# Editing a helical minibinder against a Treponema pentapeptide repeat protein

The target, a pentapeptide repeat-containing protein from Treponema, presents a chemically mixed site. Aromatic rings, prolines and methionine lie among charged side chains and exposed backbone groups. A two-helix, 68-residue binder must cover the nonpolar surface without burying polar groups that lack partners.

Target sequence: MFEPTPYCSTSDFAKLMHTSTHIHGVYAPRMRLNRVDFSGFHFVGCNFFNTVFNACVFANVVMRMCFFERCYLVNSSFTEADIQFSSFEGSILHTVSFAHAVLLSDNFNRIHAQDVSFQESDLSHTRFLHATLATVRFENCTVQHTHFMPSHTTHCTFKGSSTEHAHIYLSDLP

Starting binder: MSEPEAHLKRLKEMLEELKEKIKELKEEAKESKNKKEKKSLKRQAKKIEKSAKDLEEAIKKYEERMKR

In silico complex, binder last:
């Protein structure tokens, strides 16, 4: 039976994934993960601080209270993920999809995003404060009580998303 | 502070945030004059209570790992 130490190395994390689809209370920072398939996994209270995810698949993952802070996420998909009370704060997102995801009460503050889609996602109570958003699509989203206060935006769209109950604060500040 | 201790602190901070949100929702529900809104707020609080329980279990499990 595998029992990780307080620090979970990349090899320890791989072993955990081999033994269970339900991963709880793991501190696994500074990993470099390429083409890993997390589809259908359940994570609770897991911290991936400063990890690189390249071409990873998080299809239909369930995440609660997980931290992807100061991560680099590239060419990765969270399609149909259910992610709540989780943080991506300070992360770099490059070519990432959250299409059809449930993203409730999540923290995307201070992200640097380029070519990211939230198409048809539920972003209720989620925050994008001080984010840099380049070519980010919020098409056909639910944005009830969603907070947008980006530092910079270019080529972002909200087509099909009712912003009546969203909190949008646009800044042209340098 | 060590990184494992920082992670545990982060989880405990998140737990306190959830508890505060639960309290806010319950207070808002108590003051609402709309039956449908009051019921919706109570359901939201219950969902967050479940997440708080799951987090408490995750904290306990991580504390056990720190003793090794």
């Amino acid at each position: 039976m595998f029992e990780p130490t307080p620090y979970c190395s990349t090899s320890d994390f791989a072993k955990l994934m081999h033994t269970s689809t339900h991963i709880h209370g793991v501190y696994a920072p500074r990993m470099r993960l390429n083409r890993v398939d997390f589809s259908g996994f359940h994570f609770v209270g897991c911290n991936f601080f400063n990890t690189v995810f390249n071409a990873c698949v998080f299809a239909n993952v369930v995440m609660r209270m997980c931290f992807f802070e100061r991560c680099y996420l590239v060419n990765s998909s969270f399609t149909e993920a259910d992610i709540q009370f989780s943080s991506f704060e300070g992360s770099i997102l490059h070519t990432v999809s959250f299409a059809h995801a449930v993203l409730l009460s999540d923290n995307f503050n201070r992200i640097h995003a380029q070519d990211v889609s939230f198409q048809e996602s539920d972003l209720s109570h989620t925050r994008f404060l001080h984010a840099t958003l380049a070519t980010v699509r919020f098409e056909n989203c639910t944005v009830q009580h969603t907070h947008f206060m980006p530092s910079h935006t270019t080529h972002c769209t909200f087509k099909g998303s009712s912003t009546e109950h969203a909190h949008i604060y646009l800044s042209d500040l340098p | 502070m060590s990184e494992p201790e920082a992670h545990l602190k982060r989880l405990k901070e998140m737990l306190e945030e959830l508890k505060e949100k639960i309290k806010e929702l319950k207070e808002e529900a108590k003051e609402s004059k709309n039956k449908k809104e009051k019921k919706s707020l109570k359901r939201q609080a219950k969902k967050i209570e479940k997440s708080a329980k799951d987090l408490e279990e995750a904290i306990k499990k991580y504390e056990e790992r720190m003793k090794r």

All structures and outcomes are computed, and none is confirmed by experiment. Edits always refer to the binder, and each trial is compared with the running best, initially the starting design.

## 1. S2T/H7F/S51V

With S2T/H7F/S51V, predicted affinity for the target rises sharply. On the first helix, F7 gives up histidine's hydrogen bonds to target G45 and N47, keeps its packing on Y27 and N47, and adds C46 and F67. On the second helix, V51 rests on target R64 and F85, whereas serine touched M65. Loop position 2 has no persistent contact either way. Better nonpolar packing is a plausible cause, though no edit is isolated. All three are carried forward.

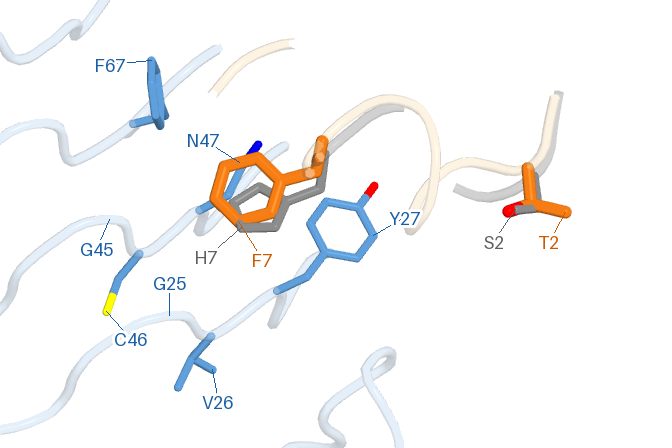
H7F and S2T with target Y27, C46, N47 and F67, showing old side chains in gray, new ones in orange and target residues in blue. Here and below, any dashes link polar atoms that lie close in one sampled model; only those that persist from model to model count as bonds in the text.

## 2. V51L/L55W/A58L

Under V51L/L55W/A58L, the modelled interaction is strongly disfavoured. These second-helix positions previously met target R64 and F85 (V51), M65 (L55), and H24 and V44 (A58). The variant yields no reliable pose. Enlarging all three may crowd a close-fitting face, and the edits are discarded.

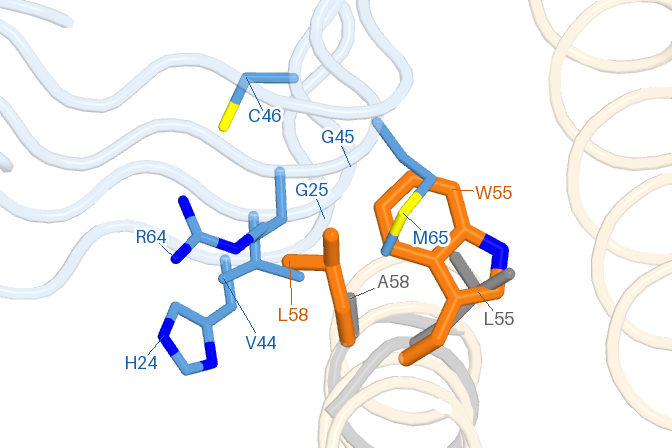
A58L and L55W, laid onto the earlier design's pose, with target H24, V44 and M65.

## 3. R65F

Relative to the running best, R65F is predicted to disfavour complex formation strongly. Late in the second helix, arginine hydrogen-bonds to the backbone of target H24 and G25. Phenylalanine lies against P6 and Y7 instead, and binder M66 loses target P6. Ring packing apparently cannot replace those hydrogen bonds, so R65 stays.

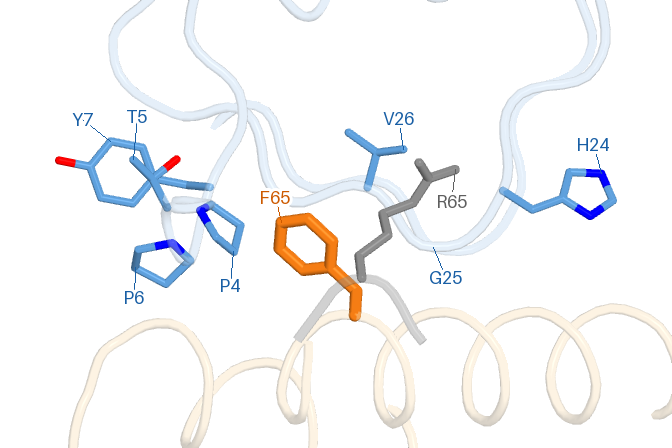
R65F with target P6, Y7, H24 and G25.

## 4. P4R/D54N/R68K

When P4R/D54N/R68K is introduced, the computed complex is much weaker. Binder P4, early in the first helix, sits against target P6, Y7 and Y27. Arginine retains only P6, adding a backbone hydrogen bond there, while binder M66 loses that residue. Position 54 still touches target V44, and terminal position 68 remains unengaged. Lost proline-aromatic packing is a possible cause, but is not isolated. None is kept.

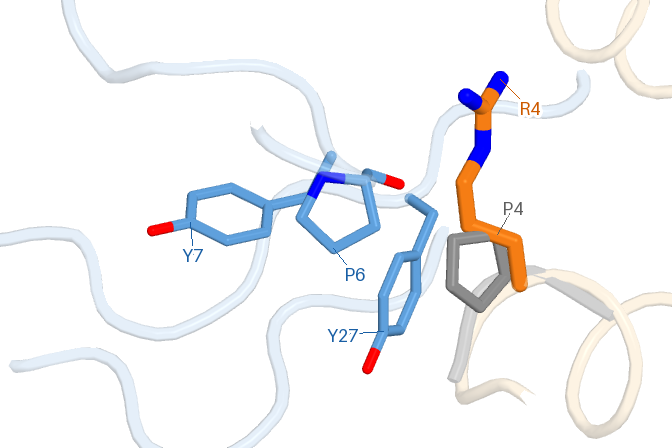
P4R with target P6, Y7 and Y27.

## 5. M66L

With M66L, predicted affinity stays about where it was. Both side chains, at the end of the second helix, cover target P6, suggesting that either hydrophobic shape serves. The running best retains M66.

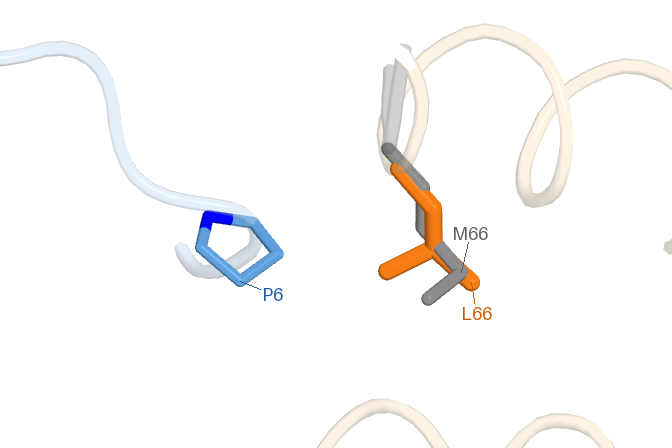
M66L with target P6.

## 6. F7N

Under F7N, the interaction is expected to be disfavoured. Asparagine keeps target Y27 and hydrogen-bonds to N47, but no longer reaches C46 or F67. Binder L11 gains target G45, while binder P4 loses target Y27. The small amide probably covers this patch less well than a phenyl ring, and F7 stays.

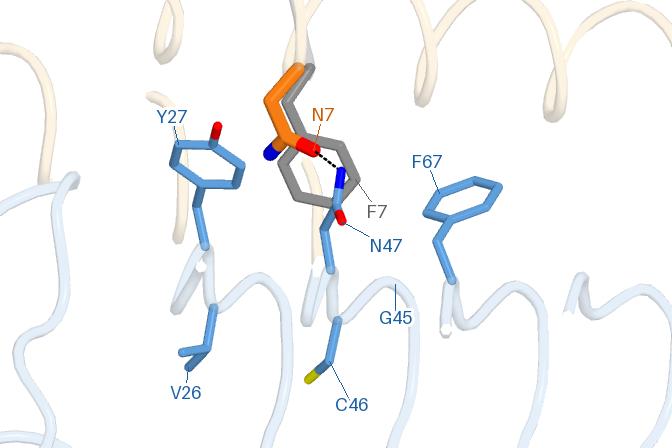
F7N with target Y27, C46, N47 and F67.

## 7. R10A

Relative to the running best, R10A seems to disfavour the modelled complex heavily. From the first helix, arginine lies along target F67 and forms a salt bridge with E69. Alanine does neither, and a new contact between binder R65 and target P4 does not compensate. Length and positive charge may both matter, so R10 is retained.

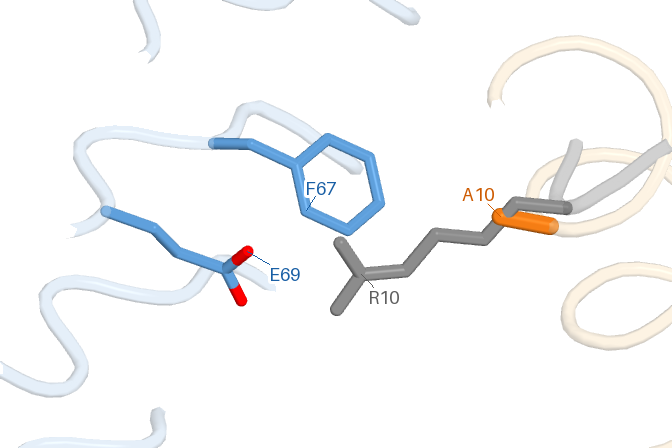
R10A with target F67 and E69.

## 8. R10W/Y62V/R68G

When R10W/Y62V/R68G is introduced, the predicted complex is far weaker and its geometry uncertain. Tryptophan cannot reproduce arginine's salt bridge to target E69, and valine removes the second-helix ring that covered target P6, G25 and Y27. R68 had no lasting contact. Either of the first two edits could contribute, and the set is dropped.

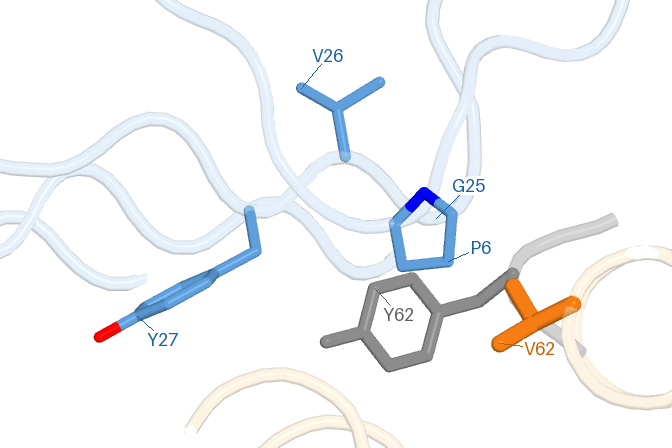
Y62V with target P6, G25 and Y27.

## 9. F7Y/V51Q/R65V

With F7Y/V51Q/R65V, computed affinity falls. Tyrosine hydrogen-bonds to the backbone of target V26 and G45 but loses packing on C46 and F67. Glutamine adds target M65 to R64 and F85. Valine touches target P6 and forfeits the backbone bonds to H24 and G25. With neighbouring contacts also shifting, the decline cannot be assigned to one edit. None is adopted.

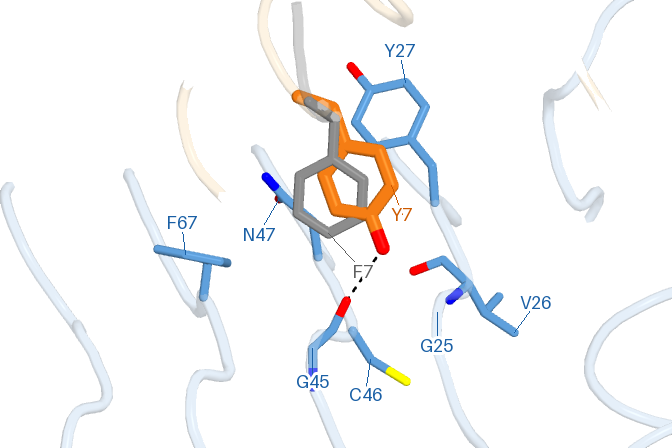
F7Y with target V26, Y27, G45 and F67.

## 10. F7Y

Under F7Y alone, the predicted interaction is disfavoured. The ring keeps target Y27, N47 and F67, and trades packing on C46 for backbone hydrogen bonds to G45 and C46. Binder L18 also loses target F85. The new bonds may not repay the cost of desolvating and accommodating the hydroxyl. F7 remains.

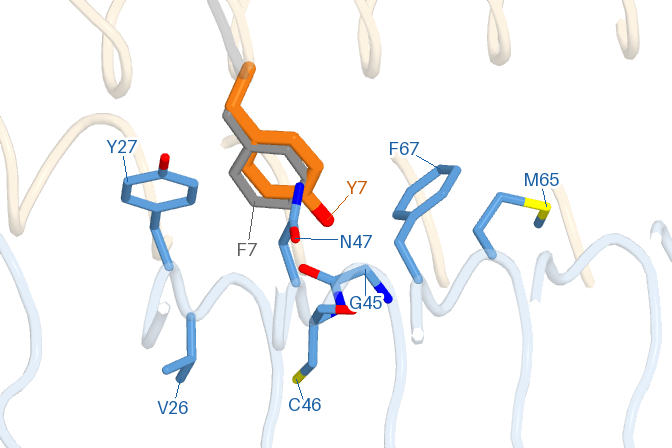
F7Y with target Y27, G45, C46, N47 and F67.

## 11. F7M/R10V/A58F

Relative to the running best, F7M/R10V/A58F is expected to disfavour complex formation severely. No dependable pose emerges. The edits remove the ring beside target Y27 and F67, eliminate the charge facing E69, and put bulk where alanine met H24 and V44. Their effects cannot be separated, and all are discarded.

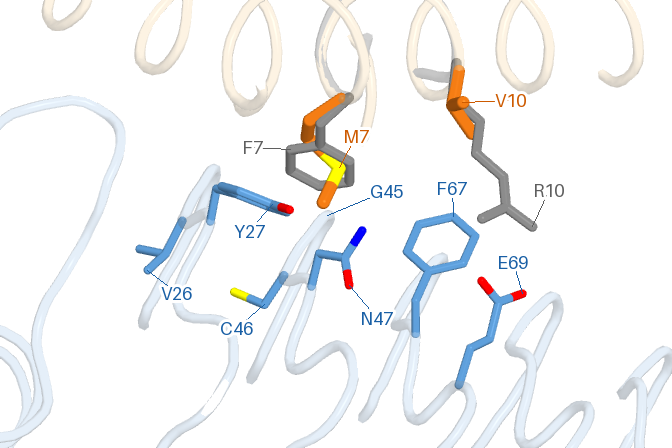
F7M and R10V, laid onto the earlier design's pose, with target Y27, F67 and E69.

## 12. K47R

When K47R is introduced, the modelled complex is tighter. Lysine at this second-helix position has no stable contact, whereas arginine hydrogen-bonds to target Q84 and lies against F85 and L104. Binder F7, I48 and R68 also gain target G45, F85 and E3, respectively. The flat guanidinium group, able both to pack and to donate hydrogen bonds, probably extends the interface. K47R joins the running best.

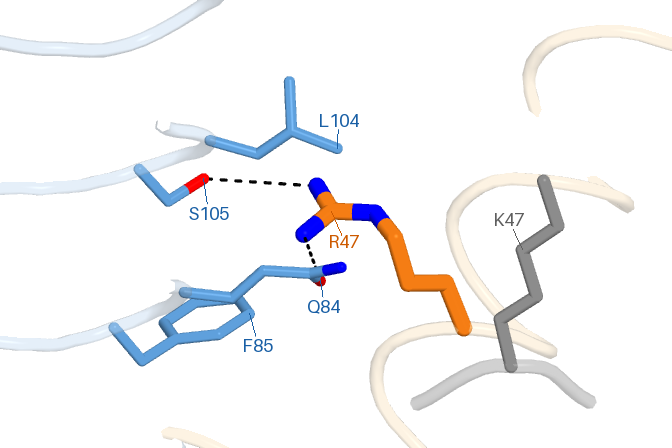
K47R with target Q84, F85 and L104.

## 13. F7Q/A58K/Y62R

With F7Q/A58K/Y62R, predicted affinity falls steeply, and the binder cannot be placed with confidence. Polar chains replace the rings of binder F7 and Y62, both of which touched target Y27, while lysine replaces the methyl group against target V44. The combined loss of nonpolar fit is a likely explanation. The running best stands.

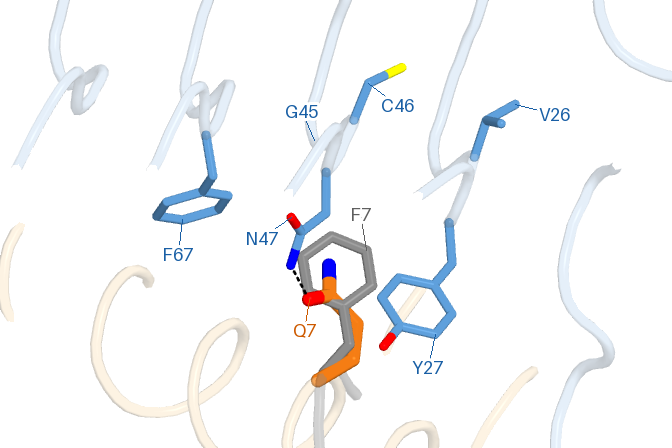
F7Q with target Y27, G45, N47 and F67.

## 14. V51Q

Under V51Q, the computed interaction is disfavoured. Glutamine keeps target R64 and F85, adds M65 and hydrogen-bonds to R64. However, binder F7, R47 and I48 lose target G45, L104 and F85, respectively. The longer polar chain may disturb the surrounding fit, so valine is retained.

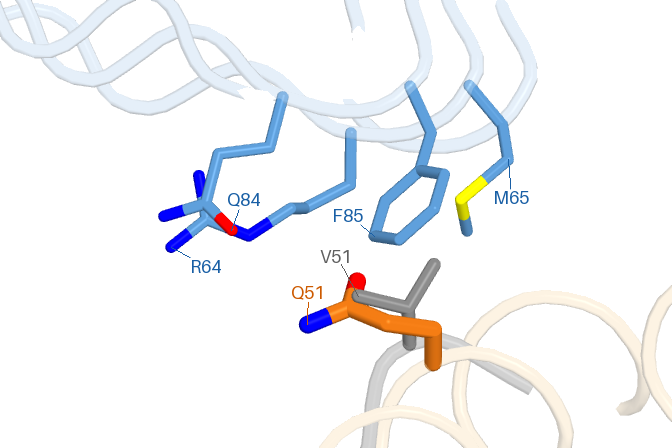
V51Q with target R64, M65 and F85.

## 15. K61E

Relative to the running best, K61E seems to leave predicted complex formation essentially unaffected. On the second helix, lysine only grazes target H24, while glutamate packs and hydrogen-bonds there. Binder P4 loses target Y7. The position appears tolerant of either charge, and K61 stays.

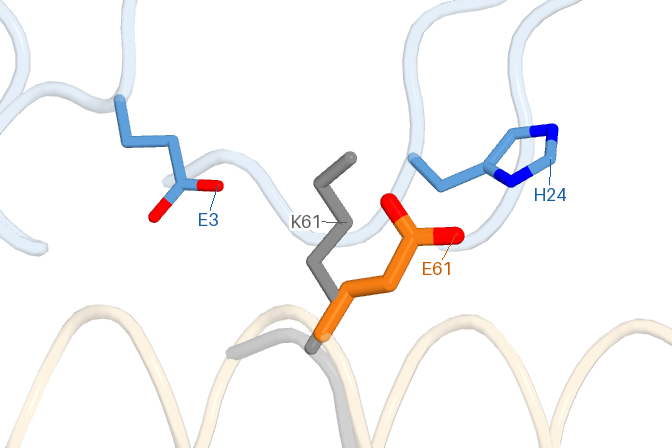
K61E with target E3 and H24.

## 16. E3Y

When E3Y is introduced, the complex is expected to be weaker. At the start of the first helix, glutamate packs on and hydrogen-bonds to target Y27 and forms a salt bridge with R30. Tyrosine keeps only the packing, and binder P4 loses target Y7. The carboxylate appears better matched to these partners and is retained.

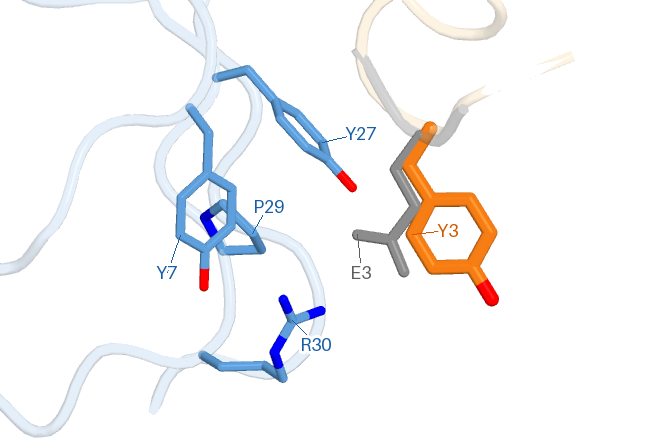
E3Y with target Y7, Y27 and R30.

## 17. E3K/R10L/Y62W

With E3K/R10L/Y62W, modelled affinity drops substantially, and no trustworthy pose results. Lysine puts a like charge near target R30, leucine cannot pair with target E69, and tryptophan enlarges the ring against target G25 and Y27. Losing both salt bridges could account for the result, although the effect of Y62W is unresolved. None is kept.

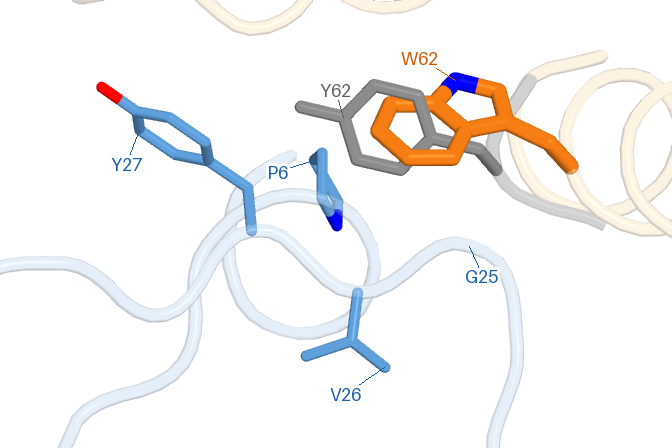
Y62W with target P6, G25 and Y27.

## 18. M14N

Under M14N, the predicted interaction is favoured. Midway along the first helix, methionine touches target M65 and F67, while the shorter asparagine touches only M65. The contacts do not explain the gain. M14N is carried forward.

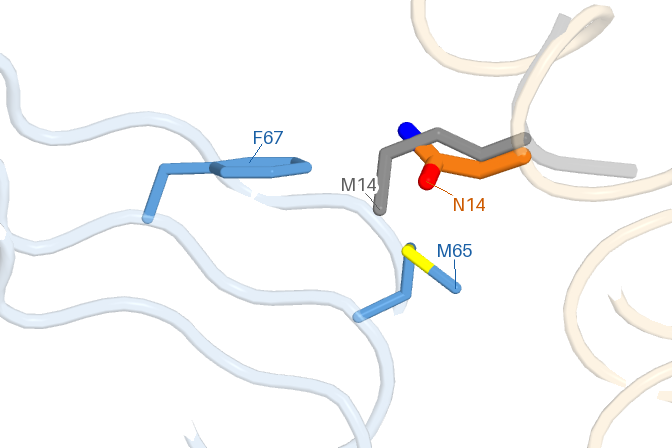
M14N with target M65 and F67.

## What the predictions favour

The best design carries S2T/H7F/M14N/K47R/S51V and is predicted to bind far better than the start, with a confidently modelled interface.

Final binder: MTEPEAFLKRLKENLEELKEKIKELKEEAKESKNKKEKKSLKRQAKRIEKVAKDLEEAIKKYEERMKR

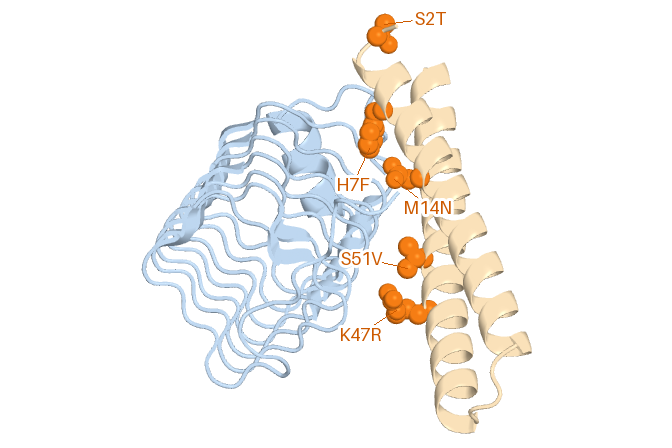
The final complex, with the target in pale blue, the binder in pale orange and side chains that differ from the start as orange spheres.

On the first helix, the predictions favour phenylalanine at position 7, covering target Y27, G45, C46, N47 and F67. Flanking it, binder E3 pairs with target R30, and binder R10 with target E69. Asparagine is preferred to methionine at position 14, for unclear reasons.

On the second helix, they favour arginine at 47, beside target Q84 and L104, and at 65, bonding to the backbone of target H24 and G25. Compact, nonpolar V51 suits target R64 and F85. Binder P4, L55, A58 and Y62 supply further packing, though they are varied only in combinations. Positions 61 and 66 tolerate the substitutions tried.

The predictions argue against removing the charges at binder positions 3, 10 and 65, or enlarging 51, 55 and 58 together. They also disfavour trading nonpolar fit for hydrogen bonds at 7 and 51, where the added bonds accompany weaker computed binding.